# Apolar and charged recognition on a TetR/AcrR regulatory domain

A surface that mixes hydrocarbon with charge poses two chemical problems at once. Its apolar groups are best hidden from water, while its charged groups are costly to bury without a partner. The target here, a TetR/AcrR family transcriptional regulator C-terminal domain-containing protein from Actinoplanes, presents such a surface, mostly on helices. The binder is a 92-residue helical miniprotein. Every structure and outcome described comes from computation, not from measurement.

Target sequence: MLSHRDGARLITSARRAPGALHGFEEELAAMVTLGFTPAQALHTIMTIGDYTNGFVLQEQATIGPPTEAEEKALPHLPTLLAALAESNGYRDPDEAFHHGIRVLVAGTRSLLGLR

Starting binder: SLFGLFDMTRDEFRERIRALRDSGSEEGADRILGFLIQQFYVMYGERLEAIADSDASVREKLDRLEELLEEIPDSLFERRREAIRALMRIND

The predicted pose of the binder on its target:
Amino acid sequence: MLSHRDGARLITSARRAPGALHGFEEELAAMVTLGFTPAQALHTIMTIGDYTNGFVLQEQATIGPPTEAEEKALPHLPTLLAALAESNGYRDPDEAFHHGIRVLVAGTRSLLGLR
Amino acid sequence: SLFGLFDMTRDEFRERIRALRDSGSEEGADRILGFLIQQFYVMYGERLEAIADSDASVREKLDRLEELLEEIPDSLFERRREAIRALMRIND
């Protein structure tokens, strides 16, 4: 049932704007020309779309500077400090988004049998 | 293009909406509205569906859609395009 929300979203889109399915079909067909099966294309579009939407939603929720509590806690969190030092800042949303896209693409390539 | 609507910026969506409004294309309006419902369901689905389900004319629906489009964050459009471009290069 991990696709319950995905299934409900597709059904809702079809019931509200049935003409939109033609455009969605074109997108699936384009993915198939890239080497996806139809099922893989559907799951990939949904996965990356959900990631992108969720990322933007969280990004909007975390706008602003660190709180005083966060600043006071940070020196006592050695693993978090190390992570921030190794990256260009955990709060760089572009770096974080790019990381997630790279993970999803790498996993997708593996599922397609690409090296 | 193979990824036409997926690769559009906000400005390109705005120009497409205006062209559809000028031509009066009901089929084009249905396609772009359905696409936006699909793509922005989590954040804007209720508002987009309200436009789609209204008794308004095609022209009025497209006007309301353009107004809503201006509320969507630029980052959502750009991150969506980044994701699509990464998929377009899947075989590289």

All mutations are in the binder, and each mutant is built from and compared with the best design so far.

## The first helix of the binder

The first mutant is F6Y+P73N. Binder F6 rests against target E27, and P73, in a loop, against target Q60. Computed binding goes down sharply, and the starting design stays. The mutant cannot be placed reliably on the target, so its contacts offer no explanation. Either the added hydroxyl or the loss of proline's rigidity could be responsible.

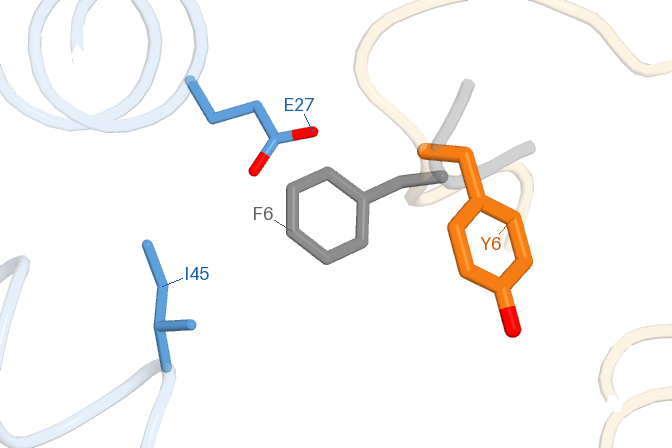
F6Y, laid onto the earlier pose, near target E27 and I45; close-ups show old side chains in gray, new ones in orange and target residues in blue. Each close-up shows one of several predicted models, with close polar atoms joined by dashes; the description keeps to bonds found in a majority of the models.

In L2F+F6L+V42I+L65A, the old L2 lies on target A30, F6 on E27 and V42 on N53, while L65 has no lasting contact. Predicted binding is about the same, and the set is not kept. F2 meets target E26 and E27, L6 still meets E27, I42 adds D50, and A65 remains out of contact. Exchanging one apolar group for another seems tolerated here.

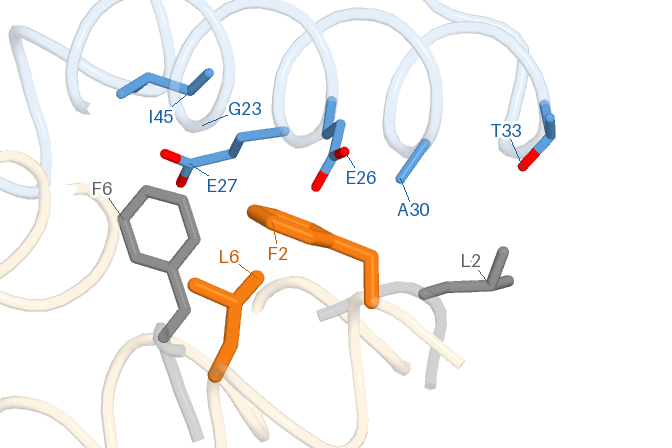
L2F and F6L, with target E26, E27 and A30.

## Helix 5 and the binder's arginines

R31A+R79L replaces two arginines. R31, in helix 3, pairs with target E26. R79, in helix 5, lies across target F55, V56 and F97 and forms salt bridges with E59 and D94. The mutant is a poorer predicted binder and is dropped. A31 only grazes target G19, while L79 retains the aromatic contacts but cannot pair with acids. Lost charge pairing is a likely cause, though the two positions are not separated.

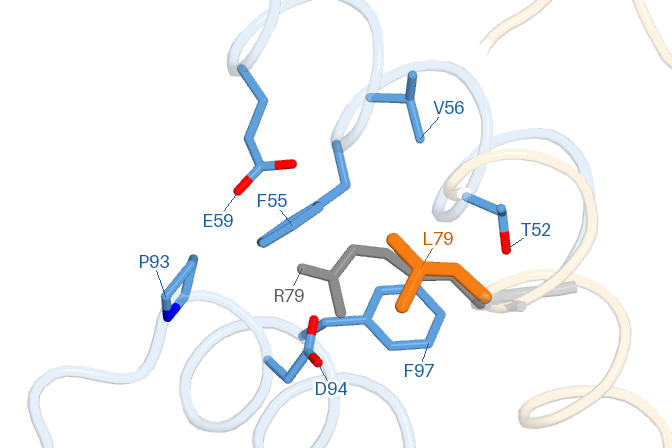
R79L among target F55, V56, E59, D94 and F97.

A86L enlarges a helix 5 residue that only brushes target I101 and V105. Computed binding goes down, so alanine stays. Leucine does reach target H98 and I101, and the added contact does not explain the loss. Space may simply be tight.

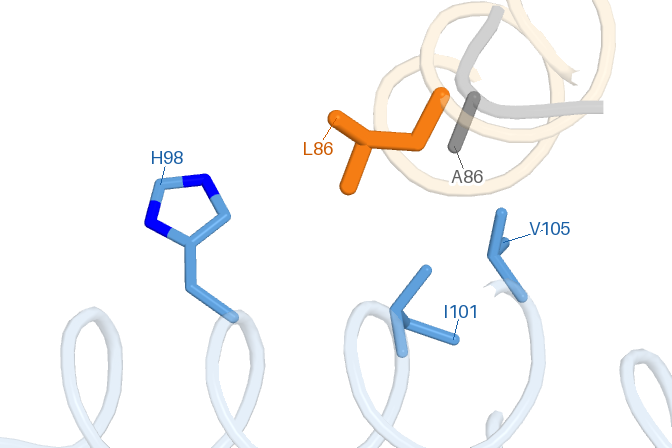
A86L beside target H98, I101 and V105.

R80M alters a side chain in marginal contact with target T52. Predicted binding hardly moves, and the mutation is not adopted. Methionine settles against T52, but that contact apparently adds little in this design.

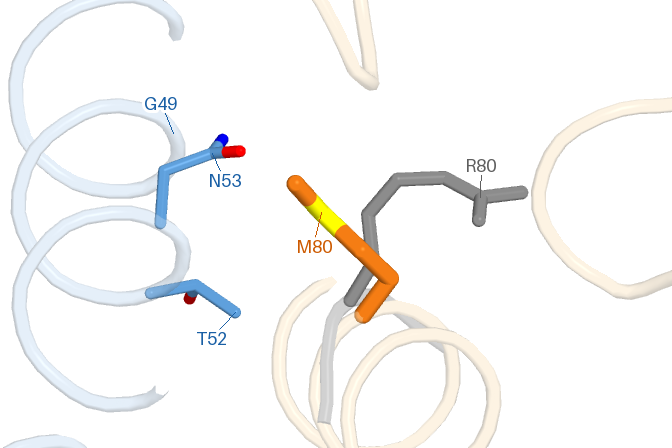
R80M near target G49, T52 and N53.

The next mutant is F6M+R79M+A83V+I90Q. F6 touches target E27, R79 spans its aromatic and acidic partners, and A83 skims target I48, T52 and I101. I90, in the C-terminal loop, lies against target F36, T108 and R109. This is a far poorer predicted binder and is discarded. No dependable pose emerges. Lost salt bridges, crowding at 83 and a polar amide at 90 are all plausible causes.

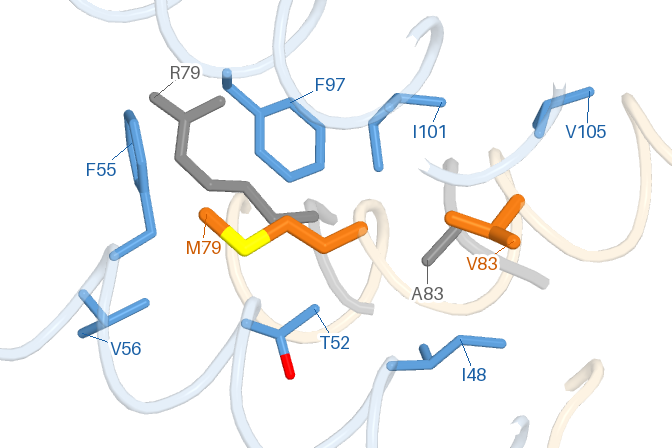
R79M and A83V, with target I48, T52, F55, F97 and I101.

F6I+R31Y changes the residues facing target E27 and E26, respectively. Computed binding holds level, and the starting design remains. I6 keeps the E27 contact, while Y31 lies on target G19 and gives up the salt bridge. That ion pair may therefore be dispensable.

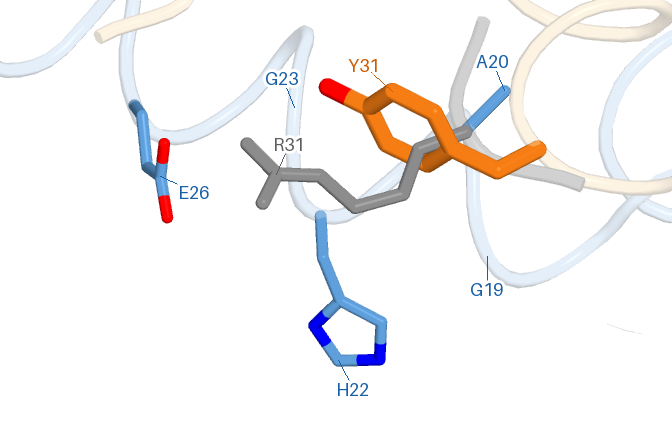
R31Y near target G19, G23 and E26.

## Helix 3 and the C-terminal loop

In F35A+Q38Y+R80K+I90W, the old F35 and R80 lightly touch target A20 and T52, Q38 rests on target F24, and I90 sits by target F36, T108 and R109. Computed binding goes down, and none of these is kept. A35 loses contact, Y38 hydrogen-bonds to target E27, K80 to target N53, and W90 spreads onto target L34, V105, L112 and L114. However, binder E82 and N91 lose their hydrogen bonds to target H98 and L34. The larger rings may gain contact at the expense of neighbouring fit.

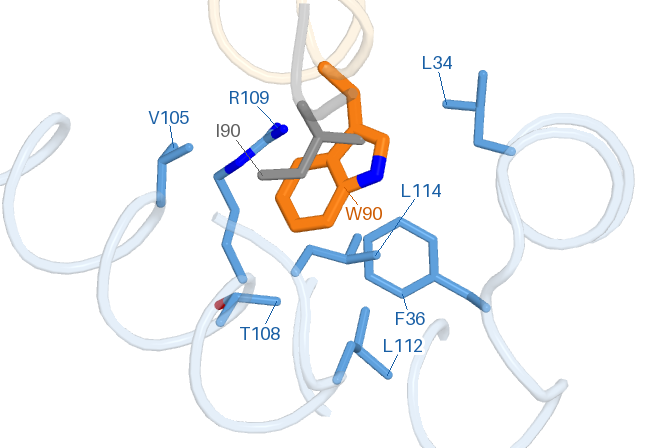
I90W among target L34, F36, V105, R109, L112 and L114.

L2F+A19S+Q39K+N91R follows. L2 touches target A30, A19 has no regular partner, Q39 grazes target N53, and N91 hydrogen-bonds to the backbone of target L34. The mutant is a better predicted binder and becomes the best design so far. F2 stays on A30, and S19 remains out of contact. K39 gains a salt bridge to target E27 and a backbone hydrogen bond with N53. R91 preserves the L34 bond and lays its long chain against target L34 and L114. These last two mutations are the likeliest contributors, though neither is tested alone.

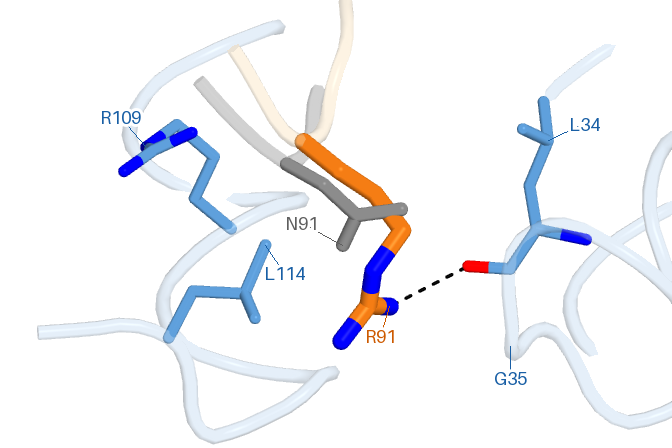
N91R beside target L34, G35, R109 and L114.

## The charged edges of the site

R31Y, now alone, replaces the arginine paired with target E26. Predicted binding is essentially unchanged, and R31 stays. Tyrosine lies against target G23 and E26 and hydrogen-bonds to the latter, which may compensate for the ion pair.

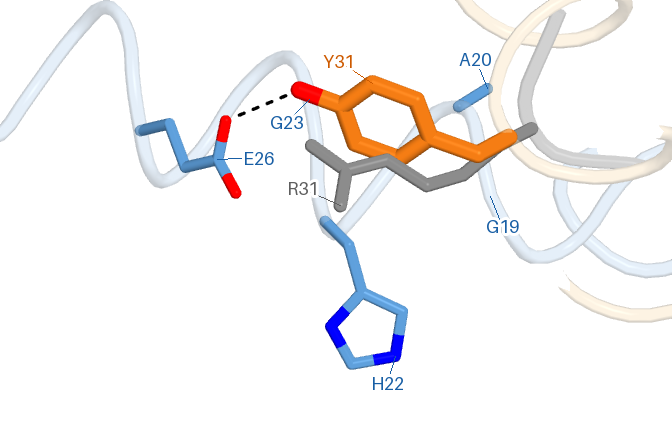
R31Y with target G19, G23 and E26.

E46N removes a helix 3 charge that has no consistent target contact. Computed binding stays where it was, and the mutation is set aside. Asparagine finds no partner either, as fits a position outside the working interface.

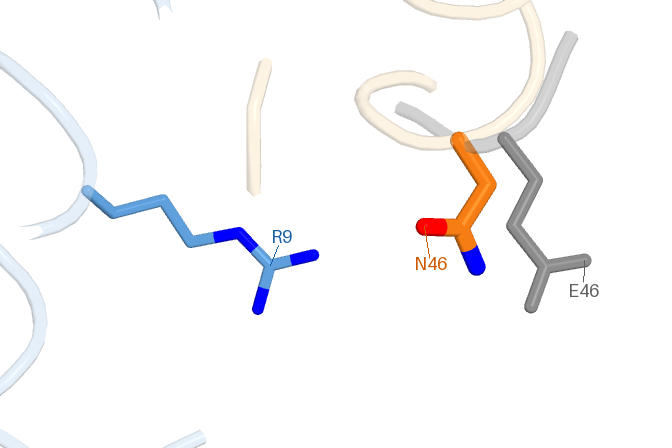
E46N, with target R9.

E46N+D53N repeats that change and also neutralizes binder D53, which forms a salt bridge with target R16. The mutant is neither a better nor a poorer predicted binder and is not retained. The new asparagine at 53 still touches R16, while N46 has no partner. Binder E49, which pairs with R16 in the starting design, may make a second acid unnecessary.

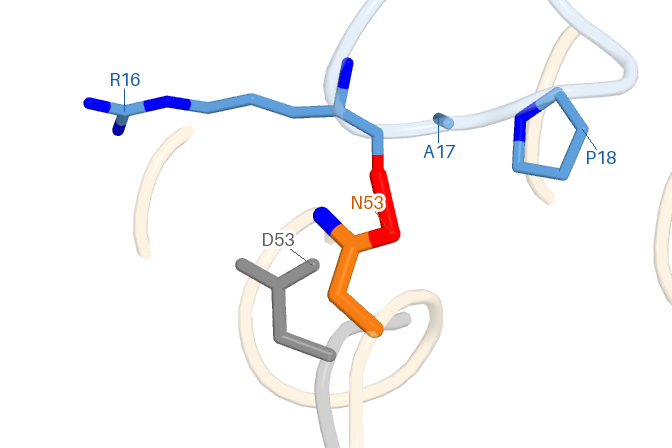
D53N, with the old binder laid onto the new pose, beside target R16, A17 and P18.

F2W enlarges the ring resting on target A30. No clear change in computed binding follows, so F2 remains. Tryptophan also reaches target E27, suggesting an edge with room for bulk but little reward for it.

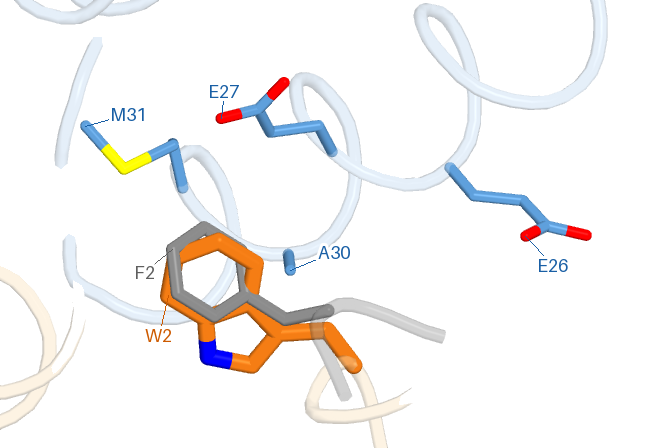
F2W near target E26, E27, A30 and M31.

## The target face along helix 5

In L33M+R79Q, the old L33 just reaches target A17, while R79 bridges target E59 and D94 and covers F55, V56 and F97. Computed binding goes down, and the pair is rejected. M33 makes no stable contact. Q79 keeps F55 and F97 and hydrogen-bonds to E59, but both salt bridges disappear. Every mutant lacking R79 so far fares poorly, which suggests a role for its charge, although each carries other mutations.

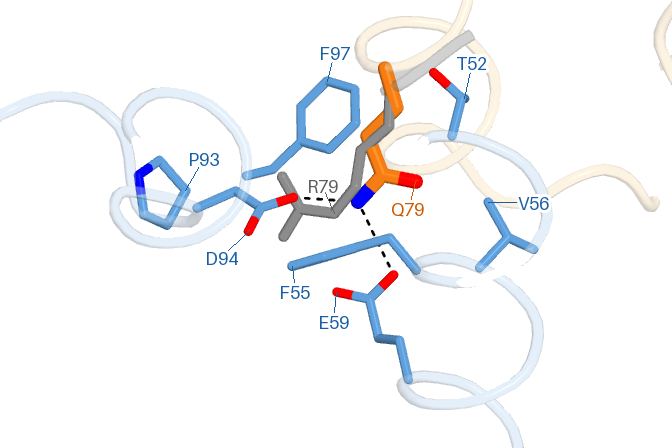
R79Q among target F55, V56, E59, D94 and F97.

R80M returns in the current design, where R80 still only skims target T52. This time it yields a better predicted binder, which becomes the best design so far. Methionine covers target G49 and T52, and neighbouring binder L76 gains T52 and N53. A flexible, uncharged chain plausibly suits the shallow surface over a glycine. Since the same mutation is neutral in the starting design, its benefit seems to depend on the surrounding sequence.

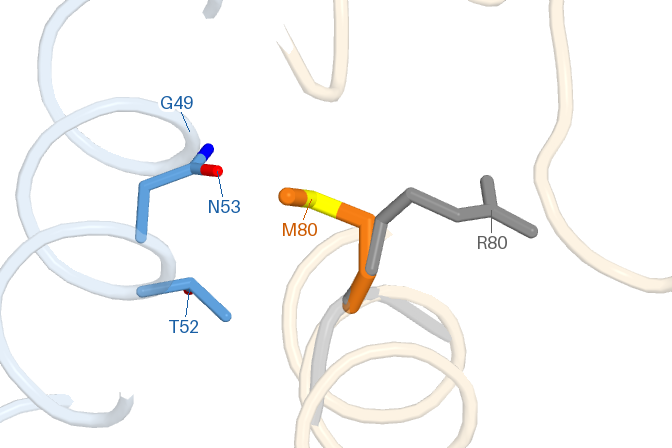
R80M against target G49, T52 and N53.

D30Q+D53A+L87T+I90L touches several patches. Binder D30 hydrogen-bonds to the backbone of target G19, and D53 pairs with target R16. L87 lies on target M31, T44 and I48, and I90 on a patch including target L34, F36, V105 and L112. Computed binding falls steeply, and the mutant is abandoned. The pose shifts: Q30 loses the hydrogen bond, A53 loses R16, T87 keeps only M31, and L90 covers less surface. Given the tolerance of D53N, the missing salt bridge alone is an unlikely explanation; reduced apolar burial may matter more.

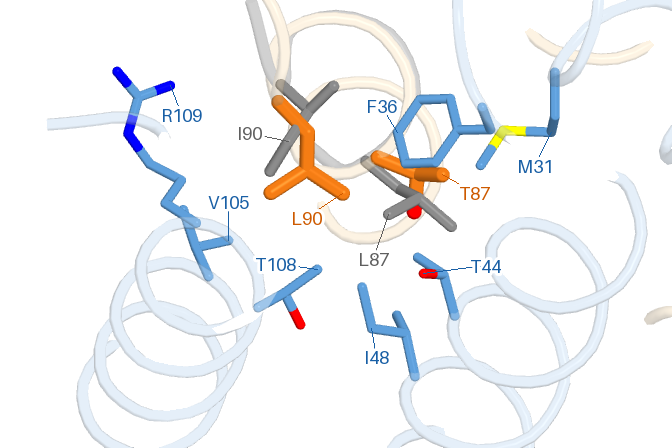
I90L and L87T, with target M31, F36, T44, I48 and V105.

F3L+E78K alters two residues with no persistent target contact in the current design. Computed binding goes up, making this the best design so far. L3 only brushes target E27 and A30, but K78 forms a salt bridge with target D94. Replacing an acid with a base beside this acidic patch is the probable source of the gain, though F3L may contribute.

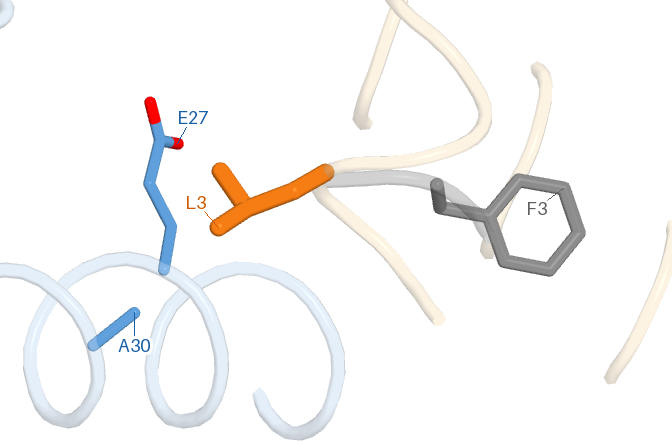
F3L, with the old binder laid onto the new pose, near target E27 and A30.

## The middle of helix 3

In Q38N+F40Y, the old Q38 rests on target F24 and M46, and F40 is at the margin of target N53. The result is a poorer predicted binder, which is not carried forward. N38 hydrogen-bonds to the backbone of target A20 in place of its former contacts, and Y40 has no steady partner. The shorter amide may fail to reach the apolar pair, although the tyrosine could share responsibility.

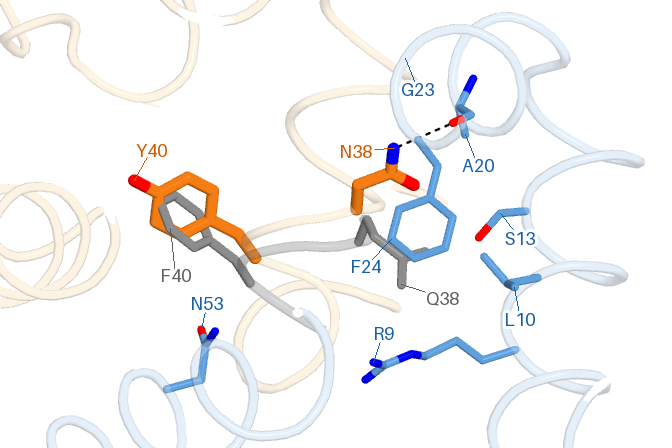
Q38N and F40Y, with target A20, F24 and N53.

R31Y again replaces the partner of target E26. Predicted binding is much as before, and arginine is retained. Tyrosine lies on target G23 with no bond to E26, further evidence that this salt bridge contributes little.

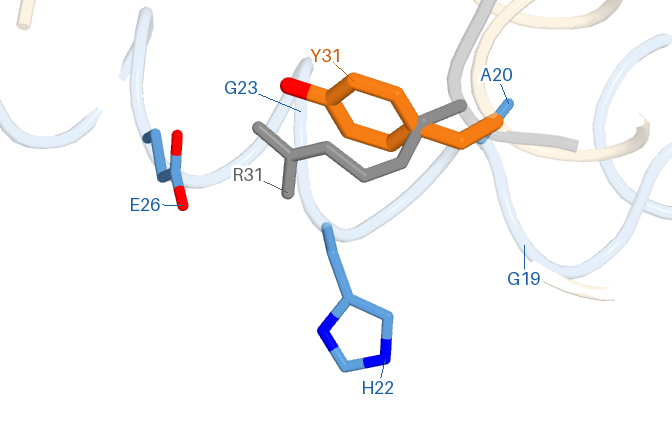
R31Y beside target G19, G23 and E26.

## What the target asks of a binder

The best design overall carries L2F+F3L+A19S+Q39K+E78K+R80M+N91R. It is a far better predicted binder than the start, with a confidently modelled interface.

Final binder: SFLGLFDMTRDEFRERIRSLRDSGSEEGADRILGFLIQKFYVMYGERLEAIADSDASVREKLDRLEELLEEIPDSLFKRMREAIRALMRIRD

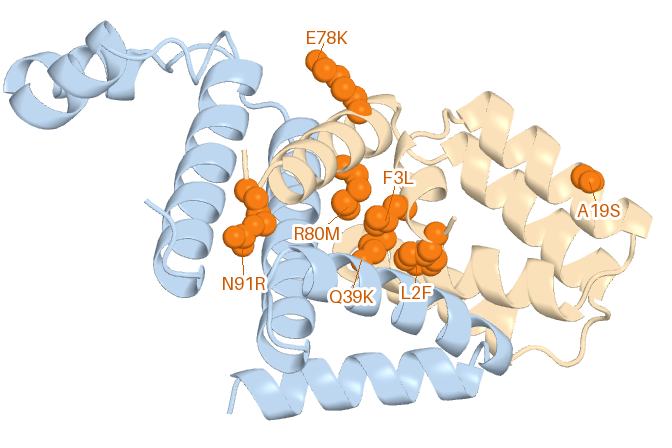
The final complex, with the target in pale blue, the binder in pale orange and side chains that differ from the start as orange spheres.

The predictions favor long basic side chains facing the target's acids: binder K39 at E27, K78 at D94, and R79 at E59 and D94, where its chain also covers F55 and F97. They favor apolar side chains of moderate size at binder 80, 87 and 90, with methionine over target G49 and T52, leucine on M31, T44 and I48, and isoleucine among L34, V105 and L112. Binder Q38 on target F24 and M46, and R91 on L34 and L114, appear to suit their sites through reach, while D30 and E49 supply polar contacts to the target's G19 backbone and R16. Most of these preferences are inferred from combined mutations.

Binder positions 2, 31 and 46 accept the alternatives tried, and 53 accepts asparagine. The predictions argue against leucine at 86 and, less directly, against removing the charge at 79, shortening the side chain at 38, or putting polar groups at 87 and 90. Added bulk and added contacts do not by themselves improve computed binding; the favored changes appear to match the charge and available space of the patch they face.